# Side-chain substitutions in a nanobody designed against HPr

Target, the phosphocarrier protein HPr from Gammaproteobacteria: MPEQNIEIINRLGLHARAAAKFSTTASQFSCKISVICHGKVVNGKSIMGLMMLAAARGTEIRIATEGADENEAMTALRELIENRFGEPE

Starting nanobody (VHH): EVQLLESGGGLVQPGGSLRLSCAASGRISGFDEMAWFRQAPGKERELVSEILAGGSLNYADSVKGRFTISRDNSKNTLYLQMNSLKPEDTAVYYCNAVRQGRGDVYQYWGQGTLVTVSS

In silico complex, binder last:
Amino acid sequence: MPEQNIEIINRLGLHARAAAKFSTTASQFSCKISVICHGKVVNGKSIMGLMMLAAARGTEIRIATEGADENEAMTALRELIENRFGEPE
Amino acid sequence: EVQLLESGGGLVQPGGSLRLSCAASGRISGFDEMAWFRQAPGKERELVSEILAGGSLNYADSVKGRFTISRDNSKNTLYLQMNSLKPEDTAVYYCNAVRQGRGDVYQYWGQGTLVTVSS
């Protein structure tokens, strides 16, 4: 069960559009995906759950994946975050 | 444009049950997520339960085994069955829905329905 701590680096943070991109990416995988931030645990496939974390730029989140495609999911989500959810800043 | 209207709240004794309904003015089959949230006085709004786009259900730990979320697409209504109610469940309960379209996220909230659990 991989777990990684990843810093949010896009200017607007884990706002509605970023949360939607995270959820869409996560939903391509069958594994269980959890996102932990500020003591809260949310389902990584839930747009509303992700938005409730209120993870601003500079916030570290923890991602945990568990299932058949757990490694592929982790790689995809890390790359999405490192690419600022496709945002120019 | 889609409006959500909650009903079914009220005063109930500990151990009692209530069923909340959230009627949508449009088709709920187009929503990616639907959820119930609650907010107690002086507290942050918290997620109670949700139905995700793939049909998976999610529950807050504090309500697992006591609450059941469901929806009826033919009636455009989301439900929350609340059993074994506790004083800690006292809150305004809000219906929430999310739809994605062309890179945008559209979010809808109801006005809320009050649930009071008290002797």

The site on HPr combined helical residues (A16, R17, A20, S23, T24, I47, M48, M51 and M52) with K40 and N43 on strands and K45 and S46 in a loop. The nanobody met it with all three CDRs and with framework residues F37, E44 and W109. Numbering is sequential along each chain, with no antibody scheme applied, and every substitution is in the nanobody.

All structures and binding effects here are computed predictions, not experimental measurements.

## Step 1: E33F

E33F was expected to reduce affinity sharply relative to the starting design. In CDR1, E33 had rested against HPr's S46 and I47 and hydrogen bonded to the backbone of I47 and M48. With phenylalanine, no reliable binding arrangement emerged. A bulky ring unable to make those bonds was probably a poor match for exposed backbone.

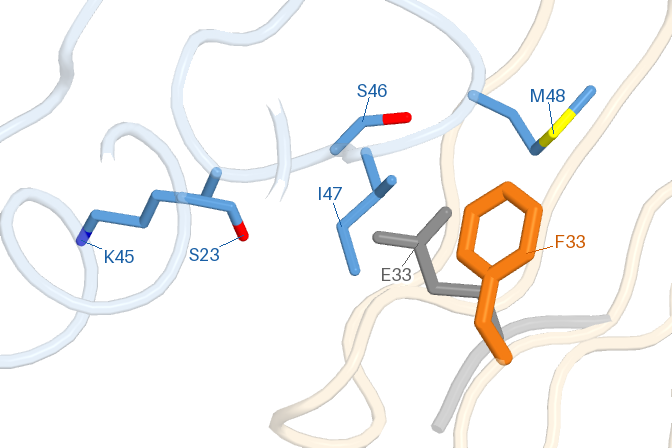
E33F overlaid on the earlier pose near HPr's S46, I47 and M48, with the old side chain gray, the new one orange and target residues blue. In every panel, a dashed line is a polar contact in that particular model; a bond that most other predictions lack is treated as absent in the text.

## Step 2: E33Q

E33Q was expected to enhance affinity, and it became the best design so far. Q33 hydrogen bonded to HPr's S23 and to the backbone of K45 and I47, while still lying against S46 and I47. Unlike glutamate, an amide can both donate and accept hydrogen bonds, which plausibly suited this polar spot. The gain came despite losing the bond to M48 and the salt bridge from nanobody D104 to HPr's R17.

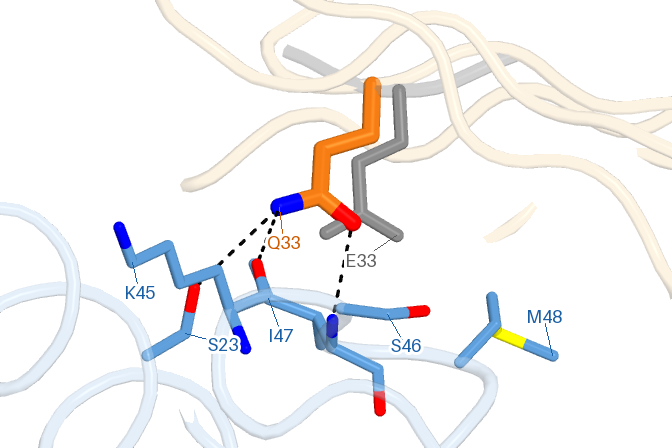
E33Q beside HPr's S23, K45, S46 and I47.

## Step 3: L52V + N96V + G103A

Together, L52V + N96V + G103A were expected to reduce affinity greatly. In CDR2, V52 kept leucine's contact with HPr's S46 but no longer reached K45. In CDR3, V96 pressed against the target's M48, which asparagine had only grazed, and A103 preserved the backbone hydrogen bond to R17. The shorter reach at 52 may have mattered, but no substitution was isolated. All three were dropped.

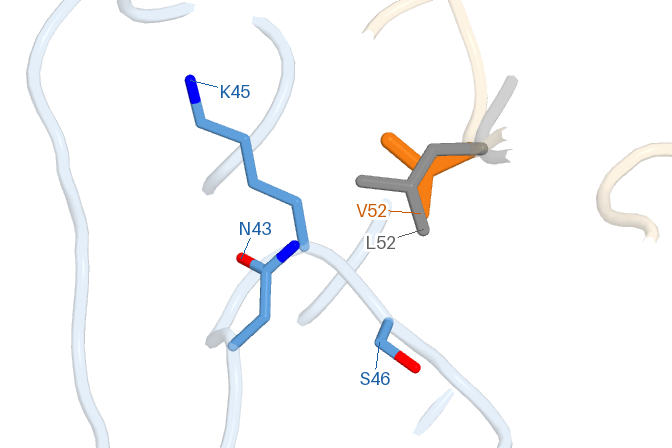
L52V near HPr's N43, K45 and S46.

## Step 4: Q107I

With Q107I, affinity was expected to rise, making this the best design so far. Q107 in CDR3 had contacted HPr's M48, whereas isoleucine touched both M48 and M51. Nanobody V105 also settled against R17. A branched hydrocarbon probably complemented the nonpolar methionines better than an amide that needs polar partners.

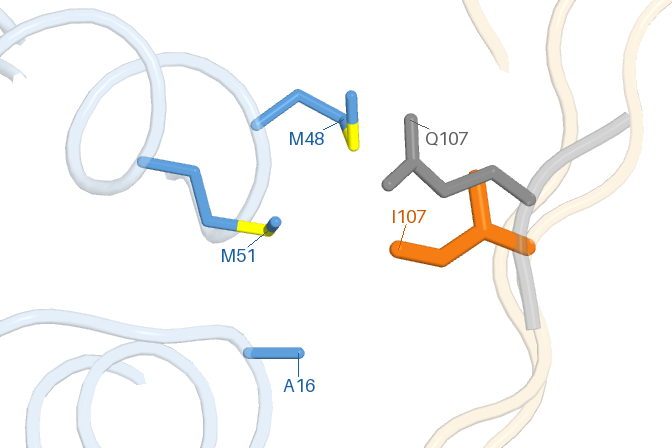
Q107I with HPr's A16, M48 and M51.

## Step 5: L52S

L52S was expected to reduce affinity and was not kept. Leucine had lain across HPr's K45 and S46, while serine made no lasting contact. Nanobody Q33 and E50 picked up contact with S46, but that apparently did not make up for the missing leucine.

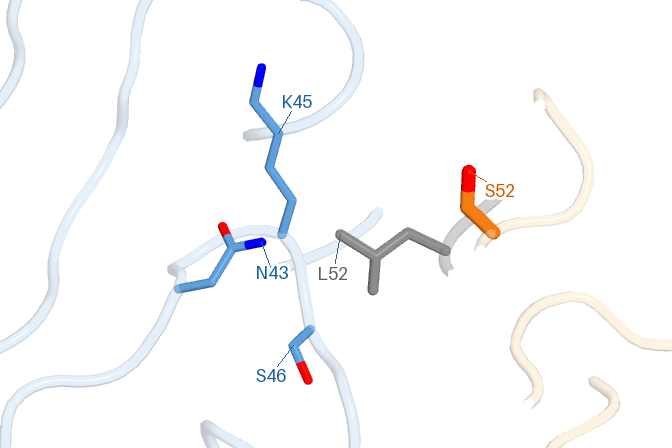
L52S near HPr's N43, K45 and S46.

## Step 6: N96A

Expected affinity fell with N96A, so asparagine stayed. Alanine made closer contact with HPr's M48, as did nanobody A35, but I107 and W109 both lost theirs. The smaller side chain may have let the methionine shift away from those larger hydrophobic partners, a poor exchange overall.

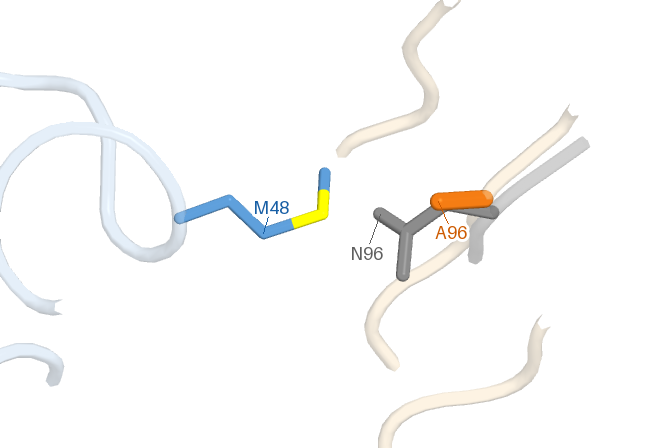
N96A next to HPr's M48.

## Step 7: E50T

E50T was expected to cause a large drop in affinity and was discarded. E50 in CDR2 had hydrogen bonded to HPr's S46, and the variant could not be placed on the target with confidence. Threonine is polar too, but it was probably too short to stand in for a carboxylate accepting a bond from that serine.

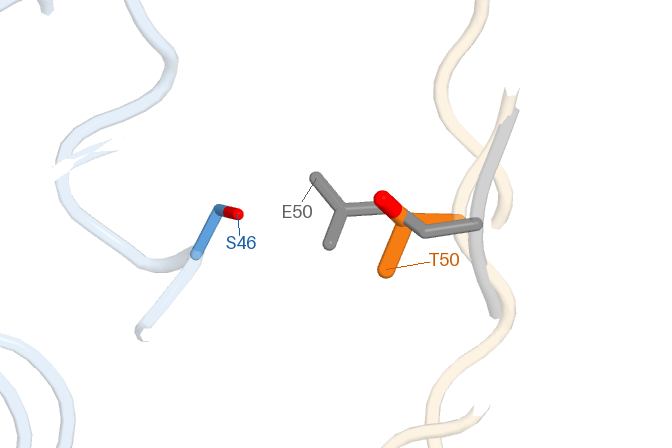
E50T superimposed on the earlier pose, with HPr's S46.

## Step 8: N58H + V98L + G103A

The combination N58H + V98L + G103A was expected to reduce affinity and was set aside. H58 in CDR2 turned a simple contact with HPr's N43 into a hydrogen bond. L98 in CDR3 touched I47 and M48 as valine had, and position 103 still only brushed R17. Nanobody V105 lost its contact with R17, but these small changes did not single out a cause.

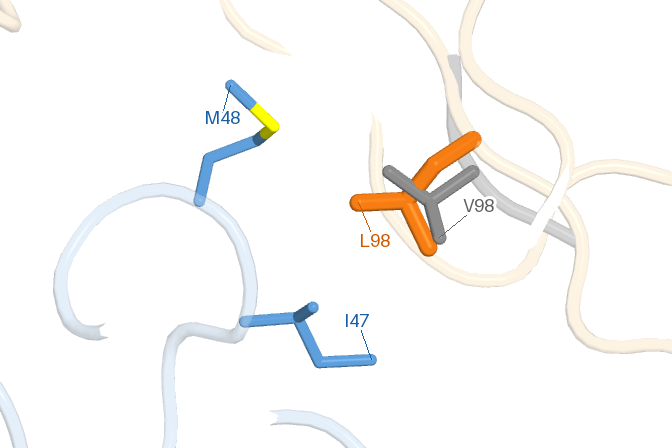
V98L against HPr's I47 and M48.

## Step 9: L52T

L52T was expected to lower affinity, leaving leucine in place. Threonine only skimmed HPr's N43, K45 and S46, although nanobody E50 gained a hydrogen bond to N43. As with serine, a short polar side chain seemed unable to replace leucine's cover over K45 and S46.

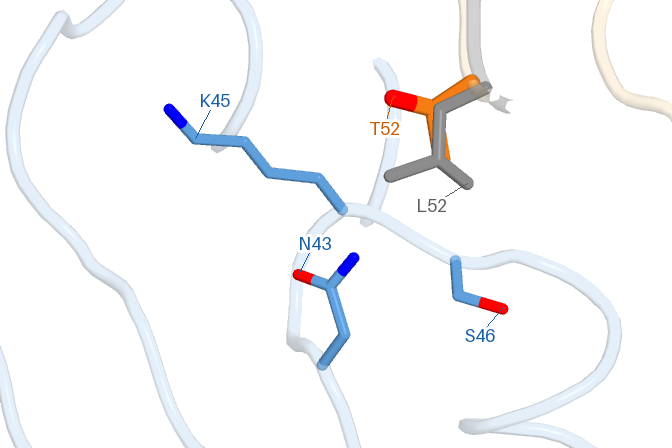
L52T near HPr's N43, K45 and S46.

## Step 10: L52M

For L52M, the expectation was reduced affinity, and it was not adopted. The new methionine made only glancing contact with HPr's K45 and S46. Nanobody E50 and Q100 gained hydrogen bonds to N43 and T24 respectively, but Q33 lost its bonds to S23 and the K45 backbone. Hydrophobicity alone did not seem sufficient, and leucine's branched shape probably mattered.

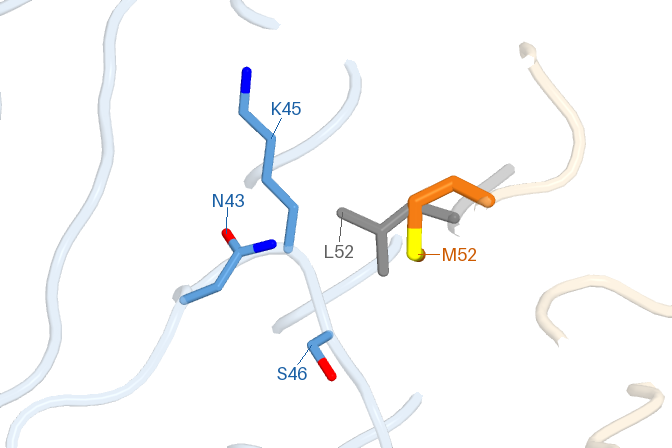
L52M near HPr's N43, K45 and S46.

## Step 11: Q33L

Q33L was expected to reduce affinity steeply, so glutamine was retained. Leucine touched HPr's S46 and M48 but could not reproduce the hydrogen bonds to S23 and the backbone of K45 and I47. Nanobody V105 also came away from R17. Taken with E33F, this suggested that position 33 needed polar groups to satisfy the target's backbone.

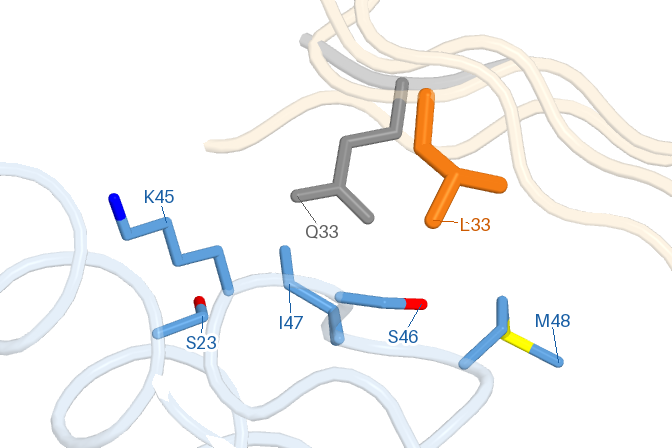
Q33L among HPr's S23, K45, S46, I47 and M48.

## Step 12: R99Q

R99Q was expected to leave affinity about the same and was not carried forward. Neither side chain at this CDR3 position made sustained contact with HPr, which probably explained why removing the charge mattered so little.

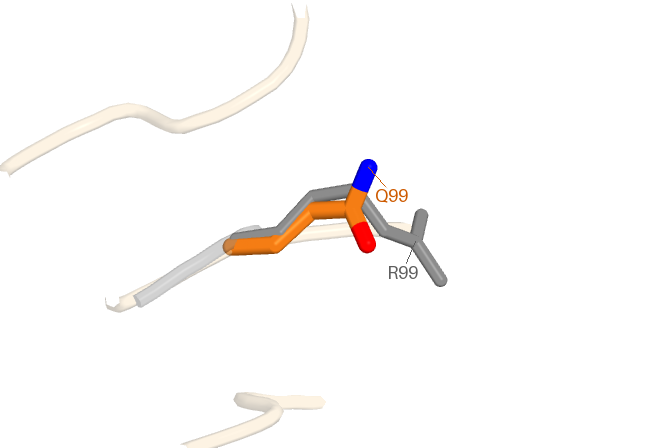
R99Q, with no target residue close enough to be drawn.

## Step 13: S56E + N58D + Q100L

S56E + N58D + Q100L was expected to enhance affinity, and all three entered the best design so far. In CDR2, E56 lightly touched HPr's N43 and K45, where serine had made no stable contact, and D58 hydrogen bonded to N43, which asparagine had merely rested against. In CDR3, L100 kept glutamine's contact with I47 but gave up A20. Nanobody E50 and N96 also packed against S46 and M48 respectively.

Negative charge near the target's K45 and a hydrocarbon beside I47 both made chemical sense, but their contributions could not be separated.

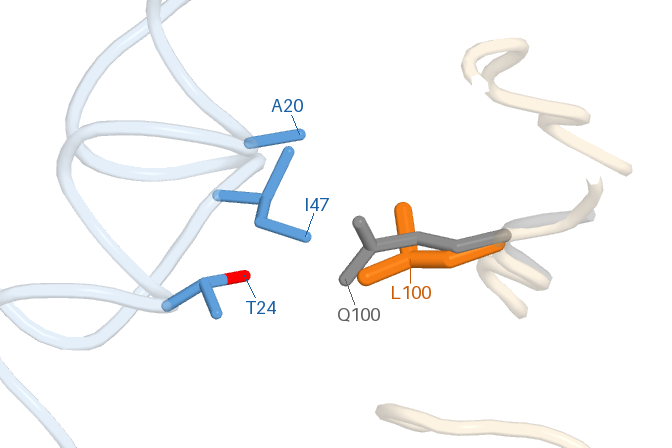
Q100L with HPr's A20, T24 and I47.

## Step 14: E50K + E56D + D58E

A large reduction in affinity was expected from E50K + E56D + D58E, which was rejected. No dependable pose emerged to compare with the earlier contacts of E50 with HPr's S46, E56 with N43 and K45, and D58 with N43. The substitutions at 56 and 58 changed only length, whereas E50K reversed the charge. Given E50T, losing that glutamate was a plausible cause, though it was not isolated here.

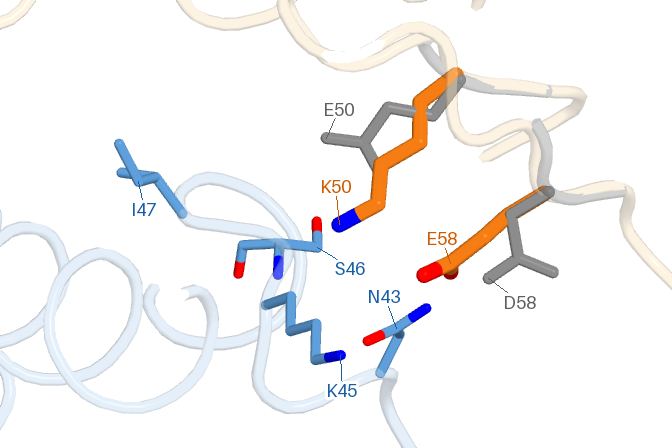
E50K and D58E laid onto the earlier pose near HPr's N43, K45 and S46.

## Step 15: E50H + D104Y + V105W

E50H + D104Y + V105W was expected to reduce affinity severely and went no further. The variant had no convincing placement on HPr. It removed the carboxylate that had bonded to the target's S46 and put a large ring where V105 in CDR3 had fitted against A16 and R17. Either could have been disruptive. D104 had no persistent contact to lose, although tyrosine's own effect remained unknown.

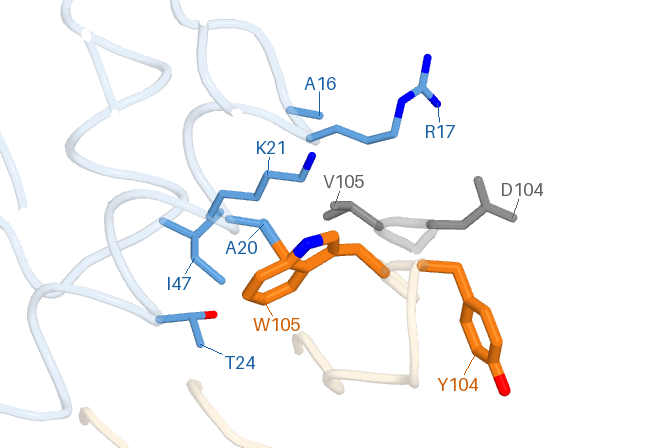
V105W and D104Y near HPr's A16, R17 and A20.

## Step 16: G103L

With G103L, expected affinity was essentially unchanged, and glycine stayed. L103 made a backbone hydrogen bond to HPr's R17, which glycine had only brushed, while nanobody N96 lost contact with M48. The leucine side chain itself appeared to add little.

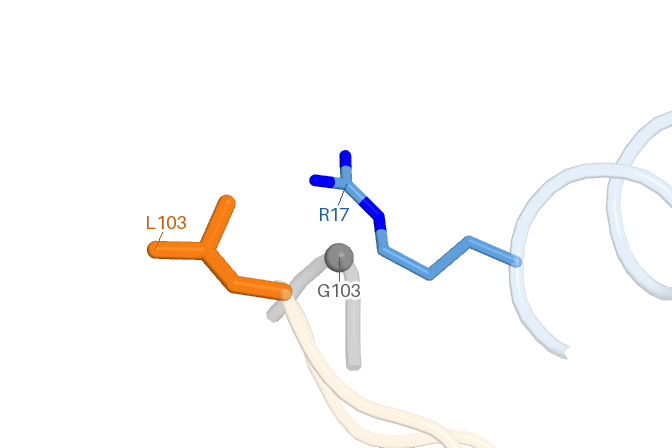
G103L beside HPr's R17.

## Step 17: L52R + N96K + V98T

Affinity was expected to fall heavily with L52R + N96K + V98T, and none was kept. The binding arrangement became uncertain. Previously, L52 had covered HPr's K45 and S46, N96 had touched M48, and V98 had contacted I47 and M48. Positive charge near K45, or charged and polar groups against the hydrophobic patch, could each have been responsible.

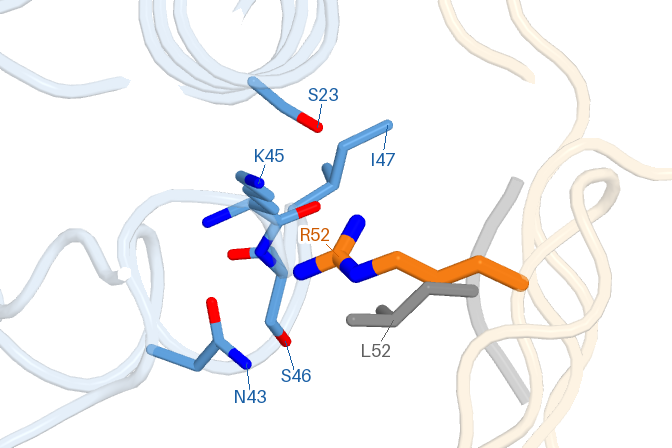
L52R overlaid on the earlier pose near HPr's N43, K45 and S46.

## Step 18: V105R

V105R was expected to reduce affinity by a wide margin and was discarded. Arginine kept valine's contact with HPr's A16 but lost R17, and nanobody E50 and N96 lost their packing against S46 and M48 respectively. A long, positive side chain beside the target's own arginine was probably repelled, perhaps unsettling the wider interface.

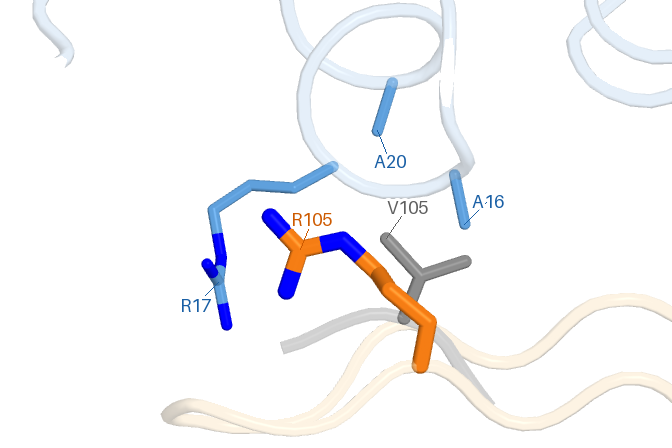
V105R near HPr's A16, R17 and A20.

## The final design and what HPr wants from a binder

The best design overall carried E33Q + S56E + N58D + Q100L + Q107I. It had a confidently modelled interface and was expected to bind far more strongly than the starting nanobody.

Final sequence: EVQLLESGGGLVQPGGSLRLSCAASGRISGFDQMAWFRQAPGKERELVSEILAGGELDYADSVKGRFTISRDNSKNTLYLQMNSLKPEDTAVYYCNAVRLGRGDVYIYWGQGTLVTVSS

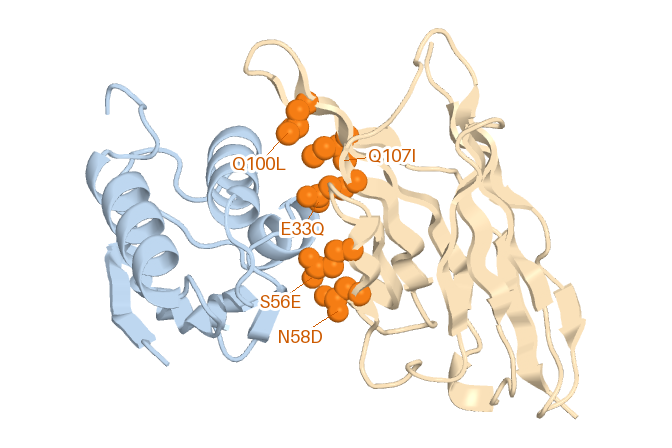
The final complex, with HPr pale blue, the nanobody pale orange and side chains that differ from the start shown as orange spheres.

The predictions favored largely hydrophobic cover over HPr's I47, M48, M51 and M52, supplied by nanobody F37, V98, L100, I107 and W109. Isoleucine at 107 was the individually supported improvement. Nearby, N96 did better than alanine, and compact V105 suited the target's A16 and R17 better than arginine.

Around HPr's K45 and S46, the predictions favored specific side chains: glutamine at nanobody position 33 to bond with S23 and the backbone, glutamate at 50 to bond with S46, and leucine at 52 to lie across the loop. Acidic E56 and D58 near the target's N43 and K45 were supported only as a group with L100. Nanobody E44 formed a salt bridge to K40 in both the starting and final designs but was never varied.

The predictions argued against hydrophobic residues at 33, replacing E50, shorter or more flexible side chains at 52, and positive charge beside HPr's R17. The single substitutions at 99 and 103 made little difference, and extra contacts were no guarantee of a predicted gain when established ones were lost elsewhere.